# Designing an antibody against a YciI family protein

The surface this antibody Fv covers is mostly helical, with a nonpolar patch bordered by charged side chains. It belongs to a YciI family protein from Phyllobacteriaceae.

Target sequence: MPKWADYVKESRERGSLAAEYFIVRSRPSAPPEKLKEVLPRHLDYQLKLQDAHKLVFAGPLSDESLEEMLGEGMMVYRATSEKEARALADADPMHAEGARSYTMRRWLINEGHIPNALRPLLDR

Starting antibody: VH: QVQLQQSGPELVKPGVSVKISCKASGYTPDIVNDYWVKQRPGQGLEWIGWILVKFGVTKYNEKFKGKATLTADTSSSTASMQLSSLTSEDSAVYFCARGDYPEMEYWGQGTSVTVSS VL: DIVLTQSPASLAVSLGQRATISCRASESVSQDSYTAMNWYQQKPGQPPKLLIYRASNLESGIPARFSGSGSRTDFTLTINPVEADDVATYYCQQSLQGRVTFGSGTKLEIK

Predicted structure:
Amino acid sequence: MPKWADYVKESRERGSLAAEYFIVRSRPSAPPEKLKEVLPRHLDYQLKLQDAHKLVFAGPLSDESLEEMLGEGMMVYRATSEKEARALADADPMHAEGARSYTMRRWLINEGHIPNALRPLLDR
Amino acid sequence: QVQLQQSGPELVKPGVSVKISCKASGYTPDIVNDYWVKQRPGQGLEWIGWILVKFGVTKYNEKFKGKATLTADTSSSTASMQLSSLTSEDSAVYFCARGDYPEMEYWGQGTSVTVSS
Amino acid sequence: DIVLTQSPASLAVSLGQRATISCRASESVSQDSYTAMNWYQQKPGQPPKLLIYRASNLESGIPARFSGSGSRTDFTLTINPVEADDVATYYCQQSLQGRVTFGSGTKLEIK
């Protein structure tokens, strides 16, 4: 299977957007009272990341039935390396204080209808 | 390369507080953690906490909550650790470290703190 | 907290032989394919020095006779062949979800 870097290169050579982001999927790993306690610090952190143009999107995900919210959220980070992205995810109070755990993967945005309001966030 | 310069040795009496500084020079990434590690004589390494310098977000080892306070000043590229209410058990060498997360690639020279009665 | 248990606490090895140091985590330090396990060398009077990151990746400037392996809970640092310059204390370290712990250390000596 090809390396990620090779896929990115091929995408650019084809003229795709090839915009690189990190997806963080976050799930509860503590009782609800812990999540409630941490929430204010998490929201403050998200605002700081948003203002620094590090947080592109954040919000809840449904379950696979599409009918329930089981606590999973997703964040999209703008970061220059996997190590930077992990530092950002680990510093989220929800993760740092043990209220949630997360997984991470790269996301290569090759195509899409991008509203003008979002172009500066996607234009690198 | 990043170089980390820590403040000099401290010889103090029990009950006072000290502040150890860690100044970074050279290239520093926009997003970087400054880690603090304690080592008593002849003992292993013990993590105190880290601070994400740009945003001031901290994570502490529970053992050091109330003992250590981490701060950072982005404009001077300086992170600091204050140790409060010192006892003989706080006598140790304290290191700061930075690097590509989660690796502690660059280390300061260490700051010796001696608490004598 | 994830406890890291290193063994042995000290190790004496003849020059040119293989040294093997184990680190066992009380919980998995791997998440998917990401493994948050690092190895450091510390000589007396010096700060620690990074050898291996993410279980098996050799840090730039570190000799190829150092290698790391393992996943989830069981990790190994191998030094082969051992040279005189390798006399030091070695530490494993994990940082899953930003919580850092170190192993207790393993002192390597030459027989």

All structures and binding outcomes here are computational predictions, made in silico rather than measured. Numbering runs sequentially along each chain, without an antibody numbering scheme.

## Heavy-chain Met33 and Glu100, light-chain Thr99

This variant puts methionine in place of heavy-chain Asn33, glutamate in place of heavy-chain Asp100, and threonine in place of light-chain Arg99. Only Asp100 consistently touches the target, at Lys83.

The modelled interaction gets stronger, and all three substitutions carry forward. Met33 settles against the target's Ala87, Glu100 forms a salt bridge with Lys83, and Thr99 makes no lasting contact. Both the nonpolar contact and the charge pair may help.

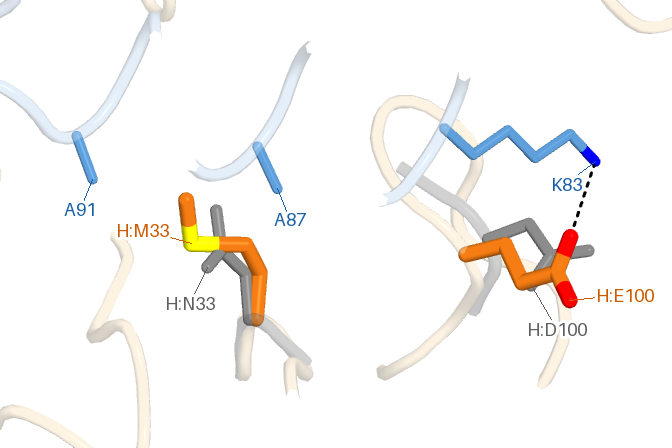
Heavy-chain Glu100 and Met33 with target Lys83, Ala87 and Ala91, showing old side chains in gray, new ones in orange and target residues in blue. Throughout, dashed lines are the polar contacts of just the one model drawn; the description keeps to bonds found in a majority of the models.

## Heavy-chain Tyr31, Ile52 and Asp101

The heavy chain takes tyrosine in place of Ile31, isoleucine in place of Leu52, and aspartate in place of Tyr101. On the target, Ile31 touches Lys54, Glu84 and Leu88, and Leu52 touches Ala91. Tyr101 lies across Arg86, Ala87 and Asp90, hydrogen-bonding to the last.

The calculation strongly disfavors this variant and finds no reliable binding arrangement. Trading a broad ring for a negative charge near Asp90 is one plausible cause.

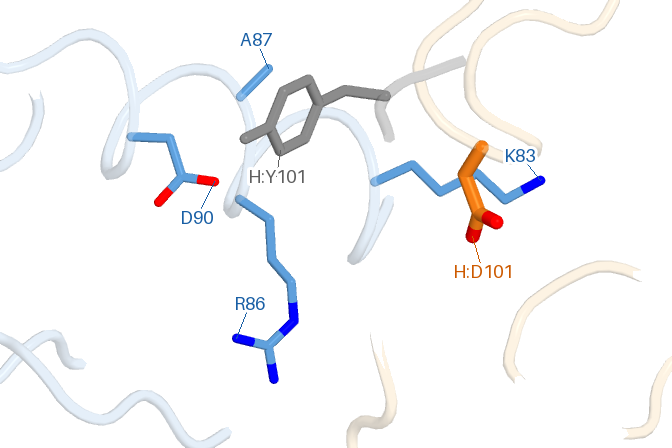
Heavy-chain Asp101, with the variant overlaid on the earlier pose, beside target Lys83, Arg86, Ala87 and Asp90.

## Heavy-chain Thr30, Asp100 and Ser102, light-chain Leu31

Heavy-chain substitutions put threonine in place of Asp30, aspartate in place of Glu100, and serine in place of Pro102, alongside leucine in place of light-chain Gln31. Asp30 and Glu100 pair with target Lys54 and Lys83, while Pro102 has no regular partner. Gln31 touches target Thr103 and hydrogen-bonds to the backbone of target Tyr102.

Predicted binding is essentially unchanged, and the best design so far stays. Both salt bridges disappear, and Leu31 only grazes Tyr102. Heavy-chain Gly99 gains a backbone hydrogen bond to Lys83, so the lost contacts may be dispensable or offset.

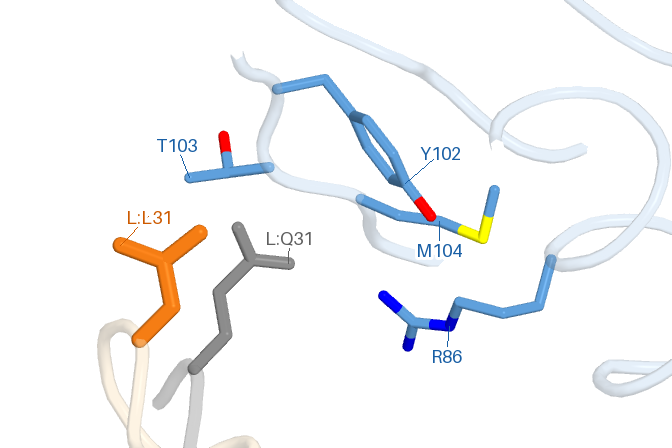
Leucine in place of light-chain Gln31, with target Arg86, Tyr102, Thr103 and Met104.

## Heavy-chain Ala58, light-chain Asp36

Here the antibody has alanine in place of heavy-chain Thr58 and aspartate in place of light-chain Ala36. Neither original residue holds a contact with the target.

The modelled interface improves, making this the best design so far. Neither new residue engages the target steadily, though heavy-chain Val57 shifts from target Ala91 to Pro93. The contacts do not explain the gain.

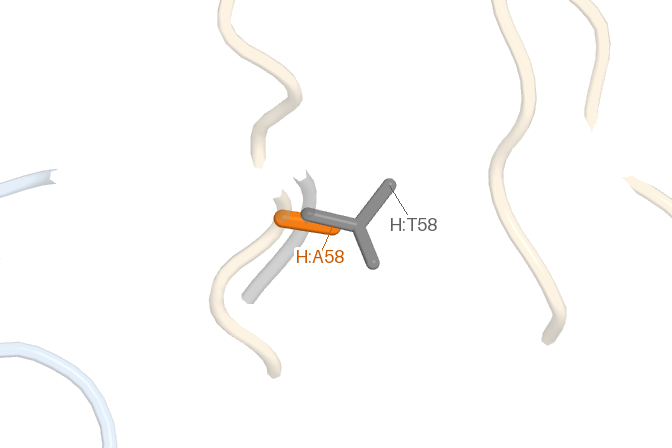
Alanine in place of heavy-chain Thr58, with no target residue near enough to draw.

## Heavy-chain Met52 and Arg55

The heavy chain receives methionine in place of Leu52 and arginine in place of Phe55. Leu52 rests on target Ala91. Phe55 nestles against target Lys48, Leu49 and Ala52, with a backbone hydrogen bond to Lys48.

This pair is predicted to impair binding severely, leaving no dependable model of the complex. Arginine probably suits this site poorly, bringing positive charge to a nonpolar patch flanked by lysines.

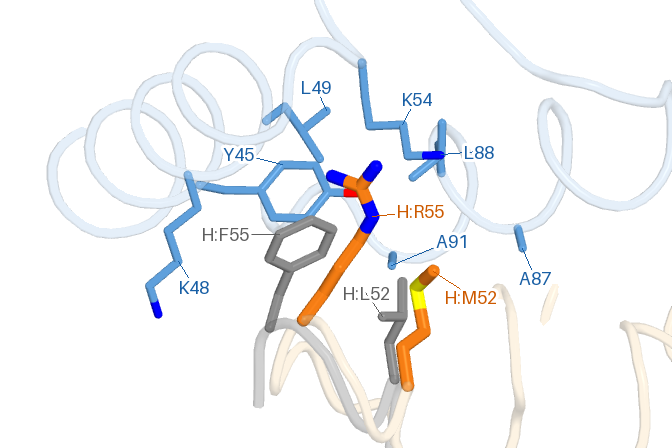
Heavy-chain Arg55 and Met52, overlaid on the earlier pose, with target Tyr45, Lys48, Leu49, Lys54, Leu88 and Ala91.

## Heavy-chain Ala52, Leu101 and Arg103

This heavy chain carries alanine in place of Leu52, leucine in place of Tyr101, and arginine in place of Glu103. The original residues respectively contact target Ala91, cover the helix from Arg86 to Asp90, and pair with Lys83.

The modelled interaction gets much weaker, and the antibody's placement becomes uncertain. Each change could contribute: alanine offers less packing surface, leucine lacks tyrosine's hydroxyl, and arginine would repel Lys83.

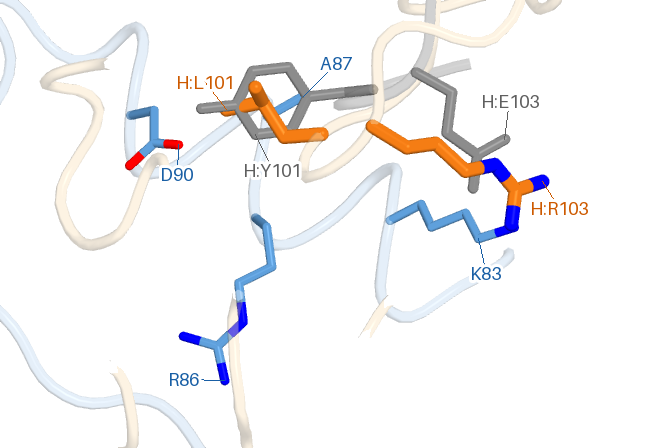
Heavy-chain Leu101 and Arg103 with target Lys83, Arg86, Ala87 and Asp90.

## Heavy-chain Leu57 and Asn100, light-chain Val54

The substitutions are leucine in place of heavy-chain Val57, asparagine in place of heavy-chain Glu100, and valine in place of light-chain Arg54. Val57 touches target Tyr45 and Pro93, Glu100 pairs with Lys83, and Arg54 also lies against Lys83.

The modelled interface deteriorates sharply. Leu57 keeps only Tyr45, Asn100 touches Lys83 without a salt bridge, and Val54 loses contact. Heavy-chain Phe55 also loses Ala52 and its hydrogen bond to Lys48, suggesting that the larger leucine may unsettle their shared loop.

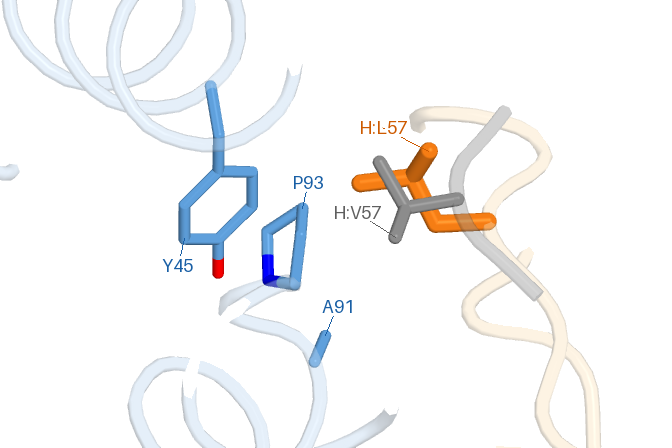
Leucine in place of heavy-chain Val57, with target Tyr45, Ala91 and Pro93.

## Light-chain Ser29, Lys57, Ala59 and Thr95

The light chain takes serine in place of Val29, lysine in place of Asn57, alanine in place of Glu59, and threonine in place of Ser95. None of the four has a persistent target contact.

The calculation favors this variant, which becomes the best design so far. The new residues also stay off the target, while heavy-chain Val57 returns from target Pro93 to Ala91. An indirect effect on loop shape is possible, but the contacts offer no clear explanation.

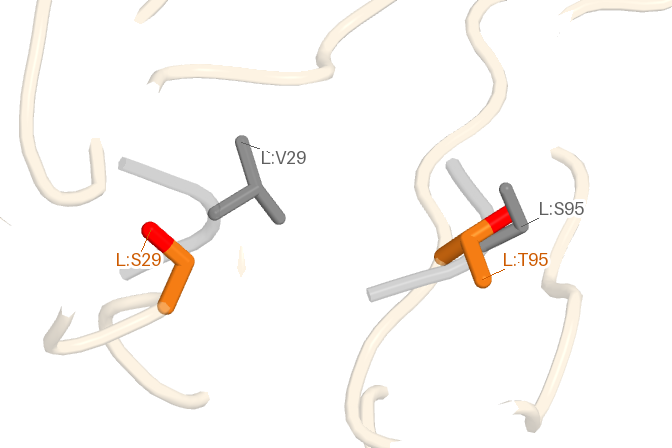
Light-chain Thr95 and Ser29, with no target residue close enough to show.

## Heavy-chain Asp101 and Tyr103

The heavy chain now has aspartate in place of Tyr101 and tyrosine in place of Glu103. Tyr101 covers target Arg86, Ala87 and Asp90, and Glu103 pairs with Lys83.

The modelled interaction weakens greatly. Asp101 ends up near the like-charged target Glu82, and Tyr103 finds no stable partner. Lost ring packing, a lost salt bridge and repulsion may all contribute.

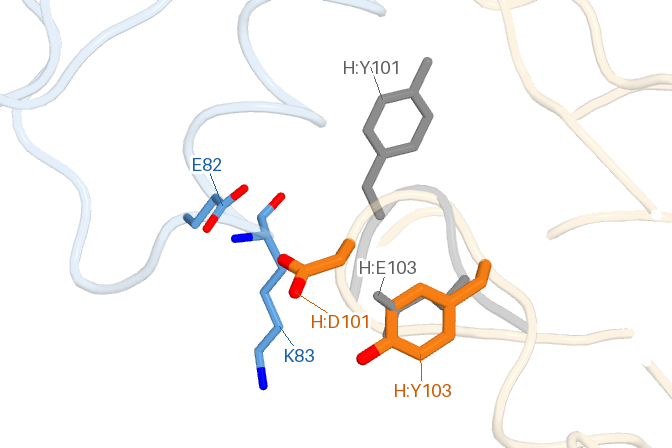
Heavy-chain Asp101 and Tyr103 near target Glu82 and Lys83, with the old binder overlaid on the new pose.

## Heavy-chain Glu55 and Phe100, light-chain Trp97

This variant puts glutamate in place of heavy-chain Phe55, phenylalanine in place of heavy-chain Glu100, and tryptophan in place of light-chain Gln97. Phe55 contacts target Tyr45, Lys48, Leu49 and Ala52, Glu100 pairs with Lys83, and Gln97 just brushes Asp90.

Predicted binding is badly impaired, with no trustworthy arrangement emerging. Despite the nearby lysines, glutamate may be too polar for Phe55's site, although either new ring could also interfere.

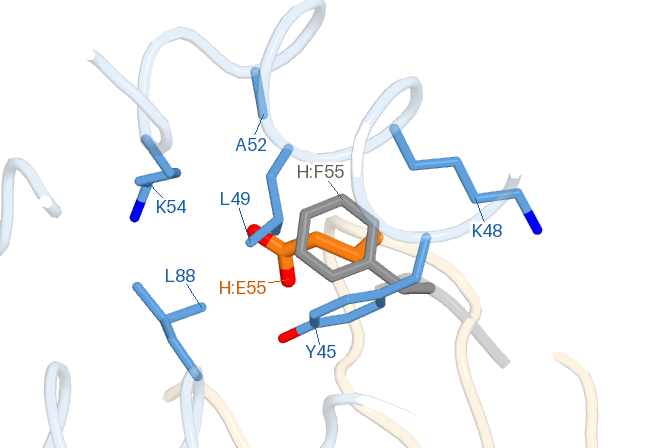
Glutamate in place of heavy-chain Phe55, with target Tyr45, Lys48, Leu49, Ala52, Lys54 and Leu88.

## Heavy-chain Arg55, light-chain Tyr54

The pair here is arginine in place of heavy-chain Phe55 and tyrosine in place of light-chain Arg54. Phe55 occupies the patch around target Leu49, while Arg54 now sits near the like-charged Lys83.

This variant is heavily disfavored by the calculation, which cannot place it with confidence. Any relief from repulsion is apparently outweighed. Every charged replacement for Phe55 accompanies a large predicted loss, suggesting a need for its nonpolar ring, though none is tested alone.

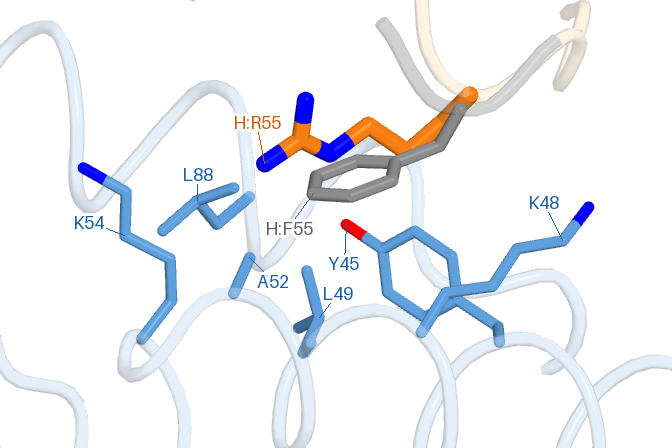
Arginine in place of heavy-chain Phe55, with target Tyr45, Lys48, Leu49, Ala52, Lys54 and Leu88.

## Heavy-chain Thr58 and Asp100, light-chain Leu36

The antibody takes threonine in place of heavy-chain Ala58, aspartate in place of heavy-chain Glu100, and leucine in place of light-chain Asp36. Ala58 skims target Ala96, Glu100 pairs with Lys83, and Asp36 has no steady partner.

The modelled interface deteriorates. Asp100 keeps the salt bridge, and light-chain Asp32 gains one with target Arg86, but heavy-chain Phe55 loses Tyr45. Thr58 and Leu36 stay off the target, yet the earlier gain at these positions hints that they matter indirectly.

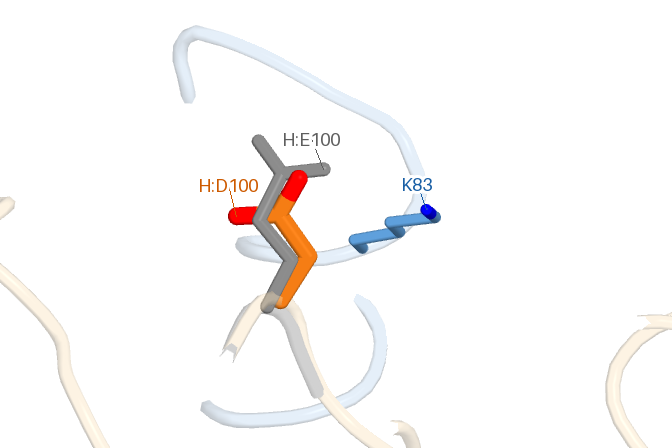
Aspartate in place of heavy-chain Glu100, with target Lys83.

## Heavy-chain Met52, Ala57 and Trp101, light-chain Met98

The heavy chain has methionine in place of Leu52, alanine in place of Val57, and tryptophan in place of Tyr101, joined by methionine in place of light-chain Gly98. Leu52 and Val57 meet target Ala91, and Val57 also touches Tyr45. Tyr101 and the Gly98 backbone both hydrogen-bond to Asp90.

These changes are predicted to impair binding greatly, and no convincing complex forms. Tryptophan and Met98 may crowd Asp90, while alanine thins the neighboring packing.

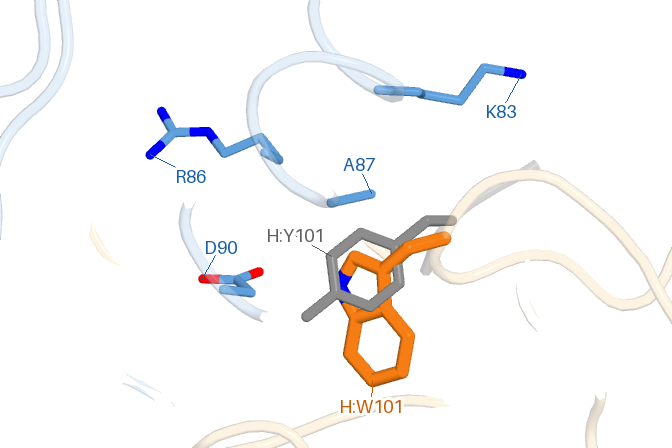
Tryptophan in place of heavy-chain Tyr101, with target Lys83, Arg86, Ala87 and Asp90.

## Heavy-chain Val31, Ser100 and Asp101, light-chain Gln98

The heavy chain receives valine in place of Ile31, serine in place of Glu100, and aspartate in place of Tyr101, with glutamine in place of light-chain Gly98. Ile31 touches target Lys54, Glu84 and Leu88, Glu100 pairs with Lys83, and Tyr101 and Gly98 both engage Asp90.

The modelled interaction becomes far weaker. Val31 retains only Glu84, Ser100 scarcely reaches Lys83, and Asp101 contacts Lys83 instead of tyrosine's former partners. Gln98 hydrogen-bonds to Asp90, but this apparently cannot offset the lost packing and salt bridges.

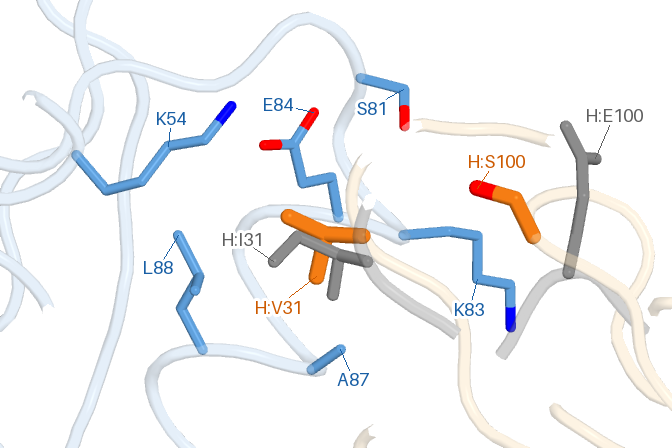
Heavy-chain Val31 and Ser100 with target Lys54, Lys83, Glu84, Ala87 and Leu88.

## What the predictions favor

The best design overall is the variant with four light-chain substitutions, whose modelled interface is confident and much improved over the start. It accumulates heavy-chain Met33, Ala58 and Glu100 with light-chain Ser29, Asp36, Lys57, Ala59, Thr95 and Thr99.

Final antibody: VH: QVQLQQSGPELVKPGVSVKISCKASGYTPDIVMDYWVKQRPGQGLEWIGWILVKFGVAKYNEKFKGKATLTADTSSSTASMQLSSLTSEDSAVYFCARGEYPEMEYWGQGTSVTVSS VL: DIVLTQSPASLAVSLGQRATISCRASESSSQDSYTDMNWYQQKPGQPPKLLIYRASKLASGIPARFSGSGSRTDFTLTINPVEADDVATYYCQQTLQGTVTFGSGTKLEIK

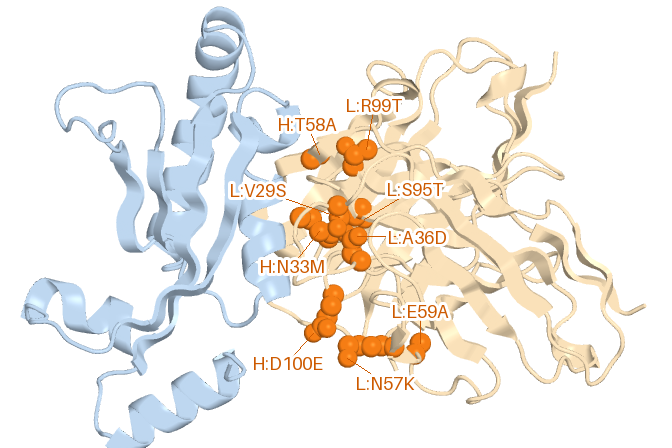
The final complex, with the target pale blue, the antibody pale orange and substituted side chains as orange spheres.

Because substitutions come in groups, preferences at single positions remain inferences. The predictions favor a nonpolar heavy-chain core: Phe55 against the target helix bearing Leu49, Ile31 against Leu88, Met33 against Ala87, and Trp50, Leu52 and Val57 around Ala91. Heavy-chain Tyr101 supplies both a ring across Arg86 and Ala87 and a hydrogen bond to Asp90, which the light-chain Gly98 backbone also engages.

At the edge, acidic heavy-chain residues 100 and 103 complement target Lys83, although the salt bridges from heavy-chain positions 30 and 100 appear negotiable. Loop positions without direct contact are also worth exploring. The calculations argue against charge at heavy-chain position 55, against replacing Tyr101, and against reshaping the snug aliphatic side chains at heavy-chain positions 31, 52 and 57.